# Fitting an antibody to a EutN/CcmL microcompartment protein

The antibody Fv studied here covered a largely hydrophobic stretch of β-strands on its target, together with the N-terminus and neighbouring loops. That target was a EutN/CcmL family microcompartment protein from Phycisphaerae.

Target sequence: MIIAKVTGKIVATVKDAGFDGKKLAVVHAHIIKDGKLTPGQTVLVANDDLGAGEGDLVVVTQGSSARMAPSMKSCATDAVVVALIDRIDADGNVVFKKGGN

Starting design: VH: EVQLVESGGGLVQPGGSLRLSCEASEITLKDNWMNWVRQAPGKGLEWVSIIDIYGIKFYADSVKGRFTISRDNSKNTMYLQMNSLRAEDTAVYYCARDQGPSGLDFWGQGTLVTVSS VL: QSVLTQPPSVSAAPGQKVTISCSGSSSNIGRIYVSWYQQLPGTAPKLLIYDNNKRPSGIPDRFSGSKSGTSATLGITGLQTGDEADYYCGTLNLGNAGRVFGGGTKLTVL

The two are predicted to dock like this:
Amino acid sequence: MIIAKVTGKIVATVKDAGFDGKKLAVVHAHIIKDGKLTPGQTVLVANDDLGAGEGDLVVVTQGSSARMAPSMKSCATDAVVVALIDRIDADGNVVFKKGGN
Amino acid sequence: EVQLVESGGGLVQPGGSLRLSCEASEITLKDNWMNWVRQAPGKGLEWVSIIDIYGIKFYADSVKGRFTISRDNSKNTMYLQMNSLRAEDTAVYYCARDQGPSGLDFWGQGTLVTVSS
Amino acid sequence: QSVLTQPPSVSAAPGQKVTISCSGSSSNIGRIYVSWYQQLPGTAPKLLIYDNNKRPSGIPDRFSGSKSGTSATLGITGLQTGDEADYYCGTLNLGNAGRVFGGGTKLTVL
């Protein structure tokens, strides 16, 4: 599992029966380096049934059939948002706070 | 071989507090996602809390505000501070290593917490 | 009520085959890997199957896992009396990055 920032939303609307609007988030993998939330290299698309907004920090897992080519940035639709992160404290410092800076 | 050893269980009155410990060997807790999972007598498994490699914490709704997960990396030990204990918190408490999508691959032996008048 | 539904019990004779079902939803079993845990009487749970269908080292190949749609199945062949245990399916839980387990299935070998 990884942490990531939501940088975009994709709403797929299908008019045919059996599929109601799929909520997909574009997420940017992040790490904590030197007490700071630091962007990584990986961008992926994740299924988001939790309703994360742009700028939110989330926990993302790979799905059961997830496949990542090294050159692909937004192609994995098997990834799933499994939590929203409200706050990160590290070494007595606030590294992240939802709705803040 | 990875080993997880829980301790600190016992008998406590409702409203009381206990601190559980999970000491790890052959793994470094700071590099692993770690869980507490409990099992009431004769009942199924119930997830309680998780701590990630950065110290990010999540809790089951049933324990939010009463339980606090933490770790001491220098002692390679994870803790569960349990406050305002209730009868429904009576269970064996296990610590377990999280492998993300691959599940909980190592479990401790468990420690029994009994909350009774 | 459990998000993942298992039968409360199953039974079969030694040497026979049994399956244990785990029913979930498109948001859990449909998207997220399933794991299975064995809990022998008086012991801690042990990982039995991971990544839907893989066995950890030391688990014999008479234990198998599969997934179809929103359901997962644990299969056990060549039943032995030592297989009497509770069996739990599990996935990641949406909302808190934790775990959700099925209610458990008690296997009796008669």
């Amino acid at each position: 599992m990884i942490i990531a920032k939501v940088t975009g939303k994709i709403v797929a609307t299908v008019k045919d029966a059996g599929f109601d609007g799929k909520k997909l988030a574009v997420v940017h993998a992040h790490i904590i380096k030197d007490g700071k939330l630091t962007p990584g290299q990986t961008v992926l698309v994740a299924n988001d049934d939790l309703g994360a907004g742009e700028g939110d920090l989330v926990v993302v897992t790979q799905g059961s059939s997830a496949r990542m080519a090294p050159s692909m940035k937004s192609c994995a639709t098997d990834a799933v948002v499994v939590a929203l992160i409200d706050r990160i404290d590290a070494d007595g410092n606030v590294v992240f706070k939802k709705g803040g800076n | 071989e990875v080993q997880l050893v829980e301790s600190g269980g016992g008998l406590v009155q409702p409203g009381g507090s206990l601190r559980l410990s999970c000491e790890a060997s052959e793994i470094t807790l700071k590099d692993n996602w770690m869980n507490w999972v409990r099992q009431a007598p004769g009942k199924g498994l119930e997830w309680v809390s998780i701590i990630d490699i950065y110290g990010i914490k999540f809790y089951a709704d049933s324990v939010k505000g009463r339980f606090t997960i933490s770790r001491d990396n220098s002692k390679n030990t994870m803790y569960l501070q349990m406050n305002s204990l209730r009868a429904e918190d009576t269970a064996v408490y296990y610590c377990a290593r999280d492998q993300g999508p691959s599940g909980l691959d190592f479990w401790g032996q468990g420690t029994l917490v009994t909350v009774s008048s | 009520q459990s998000v993942l539904t298992q039968p409360p019990s199953v039974s079969a004779a030694p040497g026979q085959k049994v399956t244990i079902s785990c029913s979930g939803s498109s948001s859990n079993i449909g998207r997220i890997y399933v794991s299975w845990y064995q809990q022998l009487p008086g012991t801690a749970p042990k990982l039995l199957i991971y990544d839907n269908n893989k066995r950890p080292s030391g688990i014999p190949d008479r234990f198998s896992g599969s997934k179809s749609g929103t359901s997962a199945t644990l299969g056990i062949t060549g039943l032995q009396t030592g297989d009497e245990a509770d069996y739990y399916c599990g996935t990641l839980n949406l909302g808190n990055a934790g775990r959700v387990f099925g209610g458990g299935t008690k296997l009796t070998v008669l």

All structures and outcomes were computational estimates, and none was measured. Numbering runs sequentially along each chain and follows no antibody scheme.

## CDR-H2 and the hydrophobic strands

In trial 1, heavy-chain F58P was predicted to diminish binding sharply. The phenylalanine had rested on target V59 and A83, and the variant could not be placed reliably. Proline removes the aromatic surface and restricts the backbone, either of which could explain the loss.

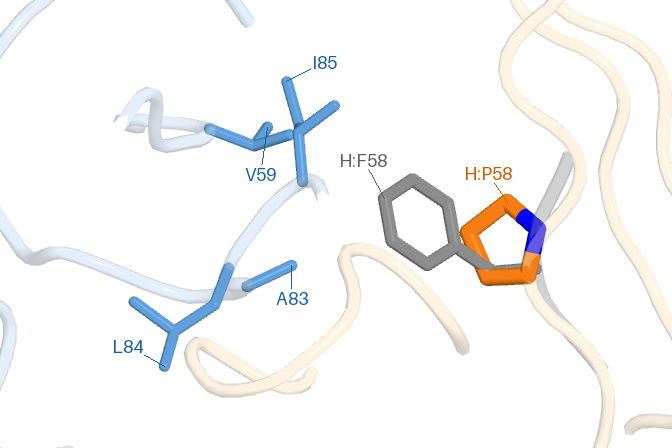
Heavy-chain F58P is overlaid on the earlier pose, with the old side chain gray, the new one orange, and target V59, A83, L84 and I85 blue. In every panel, a dashed line is a polar contact in that particular model; a bond that most other predictions lack is treated as absent in the text.

Trial 2 combined heavy-chain Y54F+I56D with light-chain G95W+A97V and underperformed badly in silico. Heavy-chain Y54 had touched target I3 and I32, while both light-chain positions had formed backbone hydrogen bonds with target V82. Heavy-chain I56 had nestled among target I3, I85 and I88, an unfavourable setting for aspartate. No dependable pose emerged, however, and no single change could be blamed.

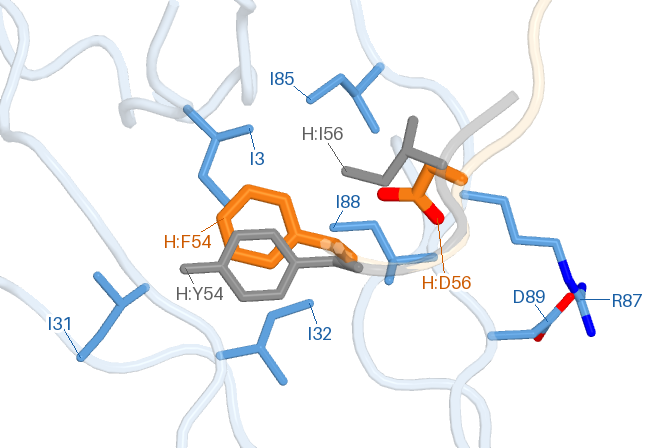
Heavy-chain Y54F+I56D is overlaid on the earlier pose beside target I3, I32, I85 and I88.

## The light-chain loops and their heavy-chain neighbours

Light-chain R31K, in trial 3, was predicted to be very harmful. This CDR-L1 arginine had formed a salt bridge with target D49, lain against N47 and V80, and bonded to S64 backbone to backbone. Lysine's placement was uncertain, but since it keeps the charge, arginine's reach or flat guanidinium group probably mattered.

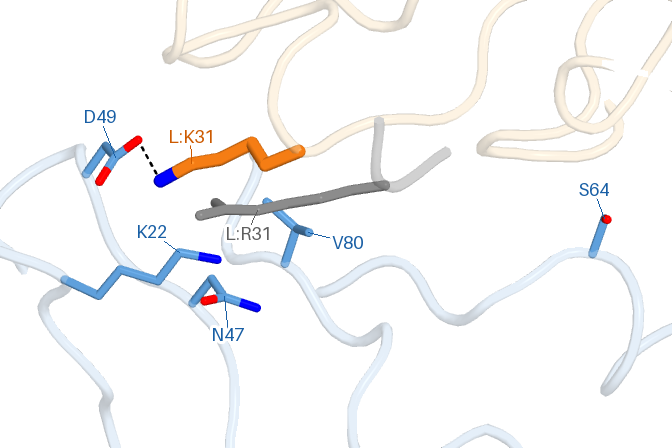
Light-chain R31K is shown with target N47, D49, S64 and V80.

With light-chain Y33G in trial 4, the modelled interface deteriorated. The tyrosine had covered target loop residues G63 and S64. The variant had no trustworthy pose, but glycine presumably gave up that cover and loosened CDR-L1.

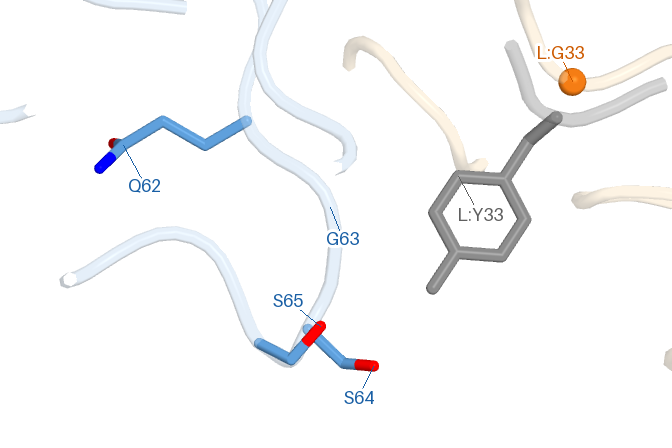
Light-chain Y33G appears beside target Q62, G63, S64 and S65.

Trial 5, light-chain L94M in CDR-L3, was predicted to be harmless but brought no gain. Methionine exchanged leucine's contact with target V82 for one with V80, and light-chain R31 lost touch with target N47. One hydrophobic contact apparently stood in for another, and the change was not kept.

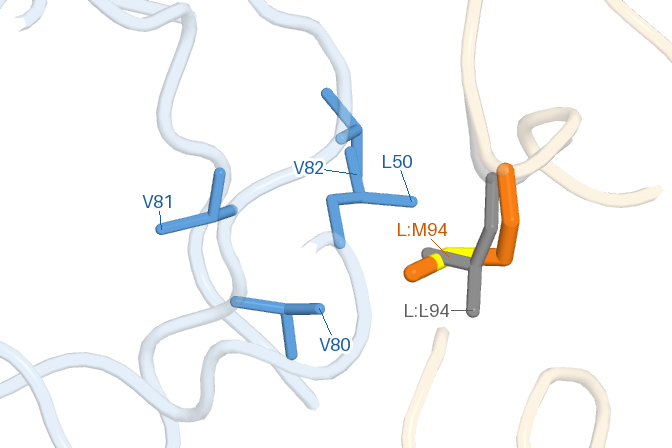
Light-chain L94M is shown with target L50, V80, V81 and V82.

In trial 6, heavy-chain W33Y+I50L and light-chain Y33K+A97S together made the modelled interface deteriorate severely. Heavy-chain W33 had covered target M1 and V59, whereas heavy-chain I50 had no consistent partner. The light-chain changes altered the residues meeting target G63, S64 and V82. With no clear new pose, the cause remained open.

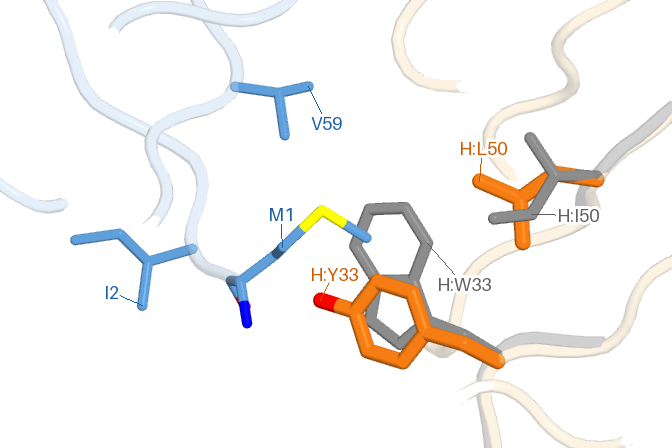
Heavy-chain W33Y+I50L is overlaid on the earlier pose near target M1, I2 and V59.

Heavy-chain P101Y, in trial 7, greatly underperformed in silico. This CDR-H3 proline had only grazed target T61 and Q62, and the variant's position was unresolved, so contacts explained little. Proline may have shaped the loop, or tyrosine may have lacked room.

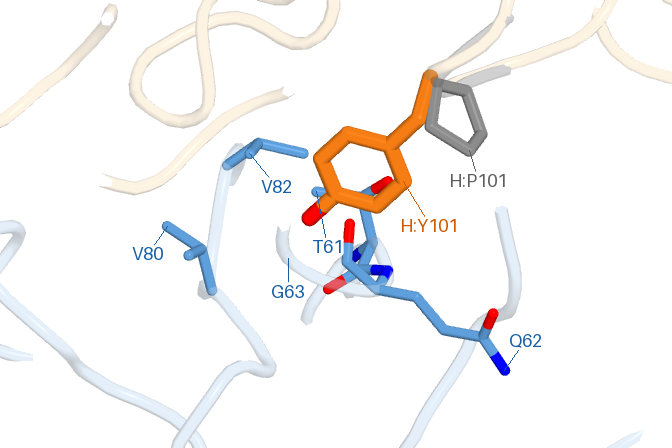
Heavy-chain P101Y is overlaid on the earlier pose near target T61, Q62 and G63.

Trial 8, light-chain I32L, was predicted to boost binding. Both side chains lay against target V80. Leucine is similarly hydrophobic but branches farther from the backbone, which may have suited the valine or CDR-L1 itself. This variant replaced the starting design as the running best.

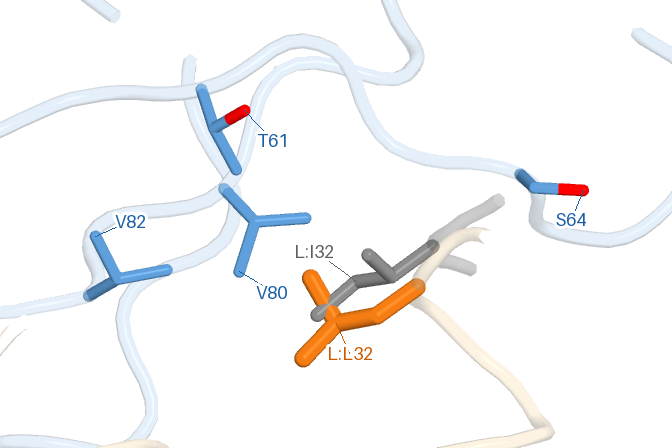
Light-chain I32L appears with target T61, S64, V80 and V82.

Light-chain G30Q+R31N+Y33T+L94I, in trial 9, underperformed the new running best by a wide margin in silico. The original residues had met target D49, the Q62–S65 loop and V82. Asparagine would remove a like-charge approach to target K22 but also forfeit the D49 salt bridge. That was a plausible cost, though the pose was unreliable and the changes were not separated.

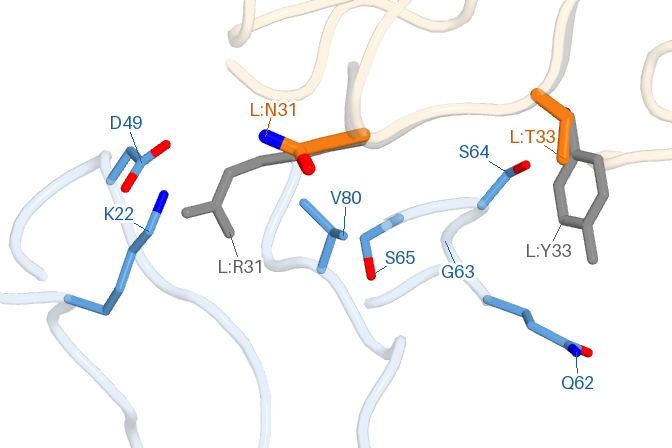
Light-chain R31N+Y33T is overlaid on the earlier pose near target K22, D49, G63 and S64.

## Around the target's N-terminus

In trial 10, heavy-chain D52K was predicted to be strongly harmful. The CDR-H2 aspartate had only brushed target I3, and no credible pose was found with lysine. A long, positive side chain may have fitted poorly beside hydrophobic target M1, I3 and V59.

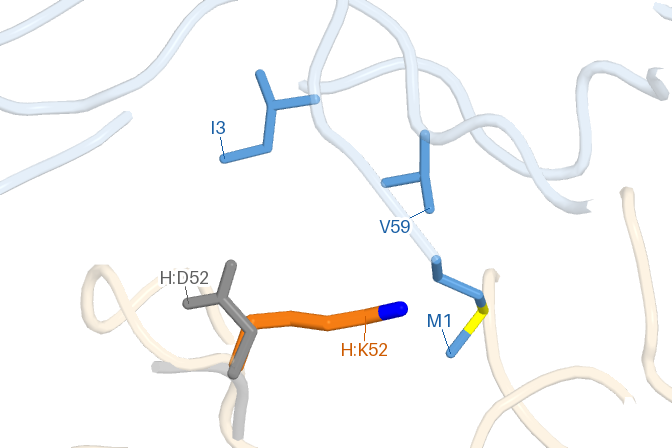
Heavy-chain D52K is overlaid on the earlier pose beside target M1, I3 and V59.

With light-chain L92E in trial 11, the modelled interface deteriorated steeply. This CDR-L3 leucine had leaned on target M1 and T61. Glutamate's contacts could not be established, but burying its charge there without a partner would probably be costly.

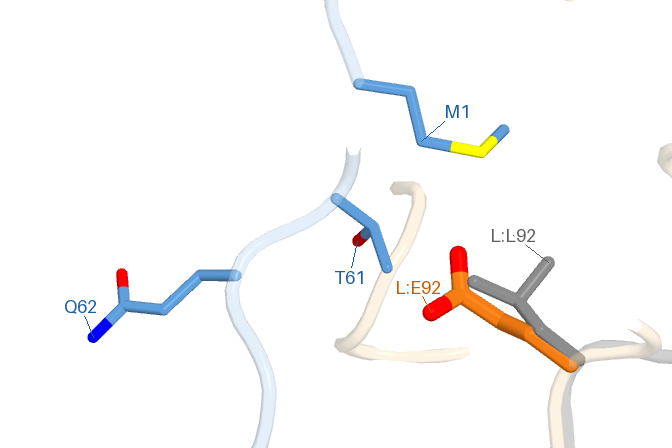
Light-chain L92E is overlaid on the earlier pose near target M1, T61 and Q62.

Trial 12, light-chain L92P, was predicted to diminish binding greatly. It too lacked a reliable pose. Although uncharged, proline may have distorted CDR-L3 while failing to fill leucine's space against target M1 and T61.

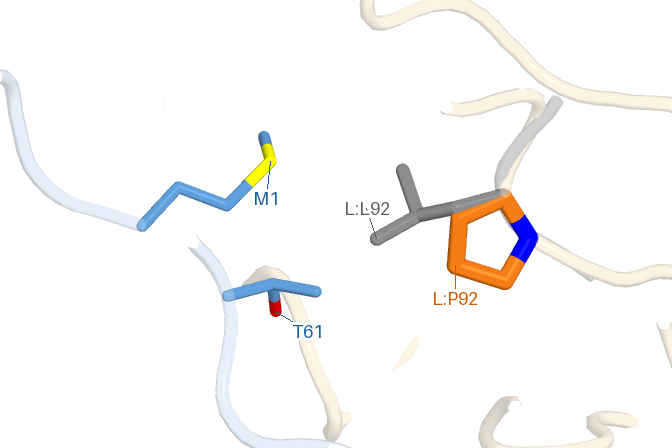
Light-chain L92P is overlaid on the earlier pose beside target M1 and T61.

Heavy-chain I56Y underperformed severely in silico in trial 13. Isoleucine had fitted among target I3, I85 and I88, while the tyrosine variant found no convincing placement. A bulky ring with a polar tip may have been too much for this aliphatic patch.

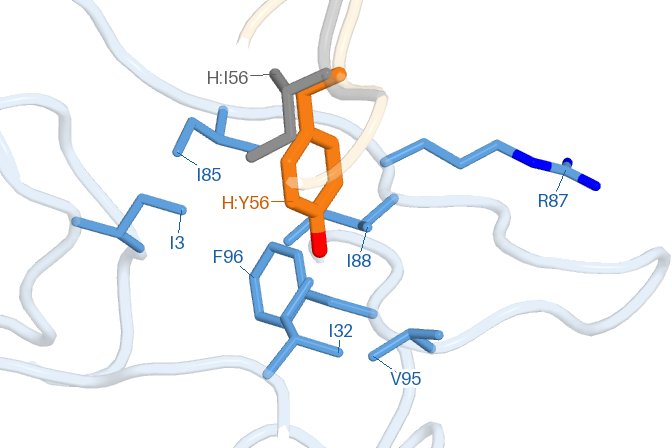
Heavy-chain I56Y is overlaid on the earlier pose near target I3, I85 and I88.

## Target loops beside the light chain

In trial 14, light-chain G30K was predicted to be harmful. Glycine had merely skimmed target S64 and S65, and the new pose was doubtful, so contacts gave no clear explanation. CDR-L1 may have needed a backbone shape that glycine adopts easily.

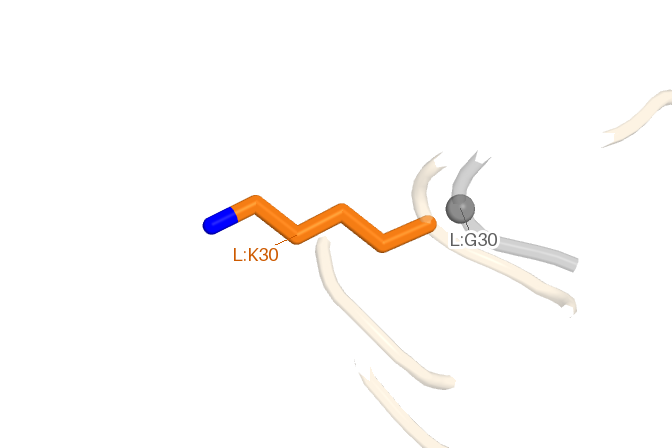
Light-chain G30K is shown with no target residue near enough to draw.

Trial 15, light-chain L94I alone, outperformed the running best in silico. Leucine had touched target V82, whereas isoleucine met L50 and V80. Methionine had also reached V80 without benefit, so the L50 contact was the likelier advantage. The change was carried forward. Its presence in trial 9 showed how a losing combination can hide a useful change.

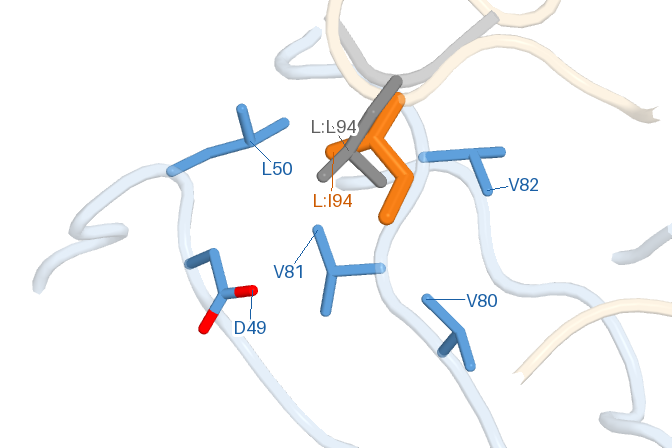
Light-chain L94I appears with target L50, V80 and V82.

## Where both chains meet the target

With heavy-chain W33D+D52I+I53Q+D105E in trial 16, the modelled interface improved. Heavy-chain D33 stayed against target M1 and hydrogen-bonded to its backbone, while heavy-chain I52 took up the packing against target M1 and V59 that tryptophan had provided. The other heavy-chain positions had lacked steady partners: Q53 now bonded to the target M1 backbone, and E105 lay against target A69 and M72.

The pose also shifted. Heavy-chain I50 reached target M1, and heavy-chain P101 settled onto target T61 and Q62. Light-chain R31 lost its contacts with target S64 and V80, and light-chain Y33 left target G63. Polar groups facing backbone and hydrocarbon facing side chains may have matched this surface better, but no change could be credited alone. All were carried forward.

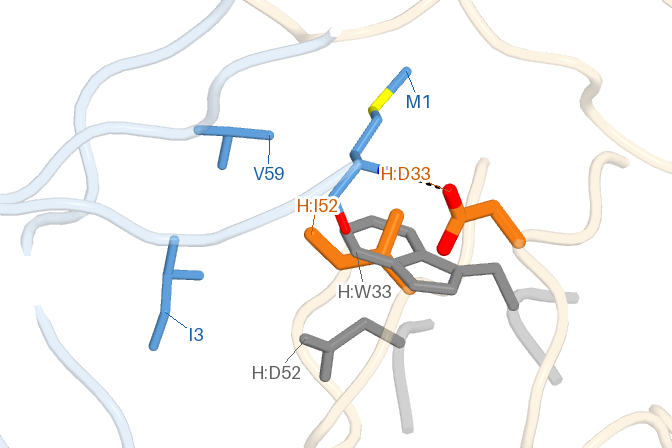
Heavy-chain W33D+D52I is shown with target M1, I3 and V59.

Light-chain L92T, in trial 17, was predicted to leave binding about the same. Leucine had touched target T61, whereas threonine touched V82 in a shifted pose. CDR-L1 regained contacts with target N47, G63 and S64, but packing was lost between light-chain R31 and target D49, heavy-chain I50 and target M1, and heavy-chain P101 and target T61. Gains and losses apparently balanced, and the change was not kept.

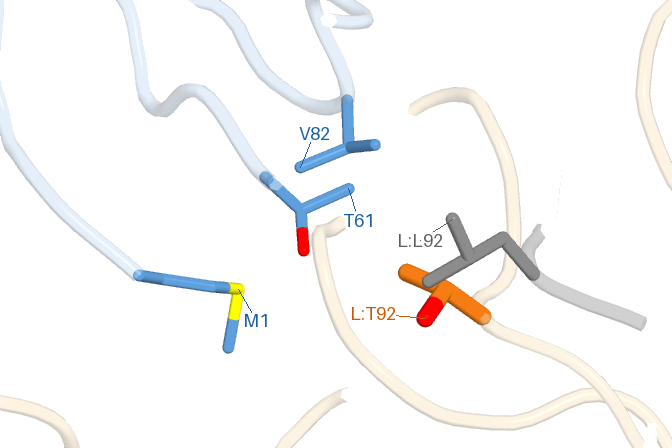
Light-chain L92T appears beside target M1, T61 and V82.

## The whole interface

The overall best design came from trial 16 and carried heavy-chain W33D+D52I+I53Q+D105E with light-chain I32L+L94I. It far outperformed the start in silico, although confidence in its predicted interface was only moderate.

Final design: VH: EVQLVESGGGLVQPGGSLRLSCEASEITLKDNDMNWVRQAPGKGLEWVSIIIQYGIKFYADSVKGRFTISRDNSKNTMYLQMNSLRAEDTAVYYCARDQGPSGLEFWGQGTLVTVSS VL: QSVLTQPPSVSAAPGQKVTISCSGSSSNIGRLYVSWYQQLPGTAPKLLIYDNNKRPSGIPDRFSGSKSGTSATLGITGLQTGDEADYYCGTLNIGNAGRVFGGGTKLTVL

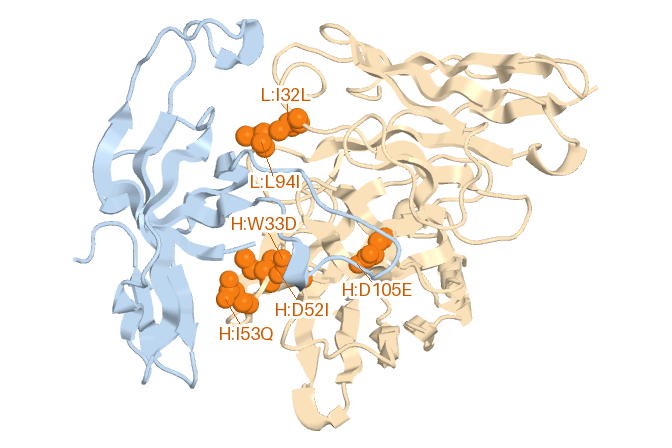
The final complex shows the target in pale blue, the binder in pale orange, and side chains that differ from the start as orange spheres.

Against this target, the predictions favoured closely fitted hydrophobic side chains over the strands. On the heavy chain, these were aromatic Y54 and F58 and aliphatic I56, covering target I3, I32, V59, A83 and I88. On the light chain, L32 and I94 covered target L50, V80 and V82, while residues 95–97 held target V82 through backbone hydrogen bonds.

They also favoured arginine at light-chain 31 opposite target D49 and, as a set, heavy-chain D33, I52 and Q53 around target M1 with heavy-chain E105 near target M72. Light-chain 92 accepted uncharged leucine or threonine. The predictions argued against proline at heavy-chain 58 or light-chain 92, glutamate at light-chain 92, lysine at heavy-chain 52 or light-chain 31, and tyrosine at heavy-chain 56. They favoured keeping light-chain Y33, as well as light-chain G30 and heavy-chain P101, despite the faint starting contacts of that glycine and proline.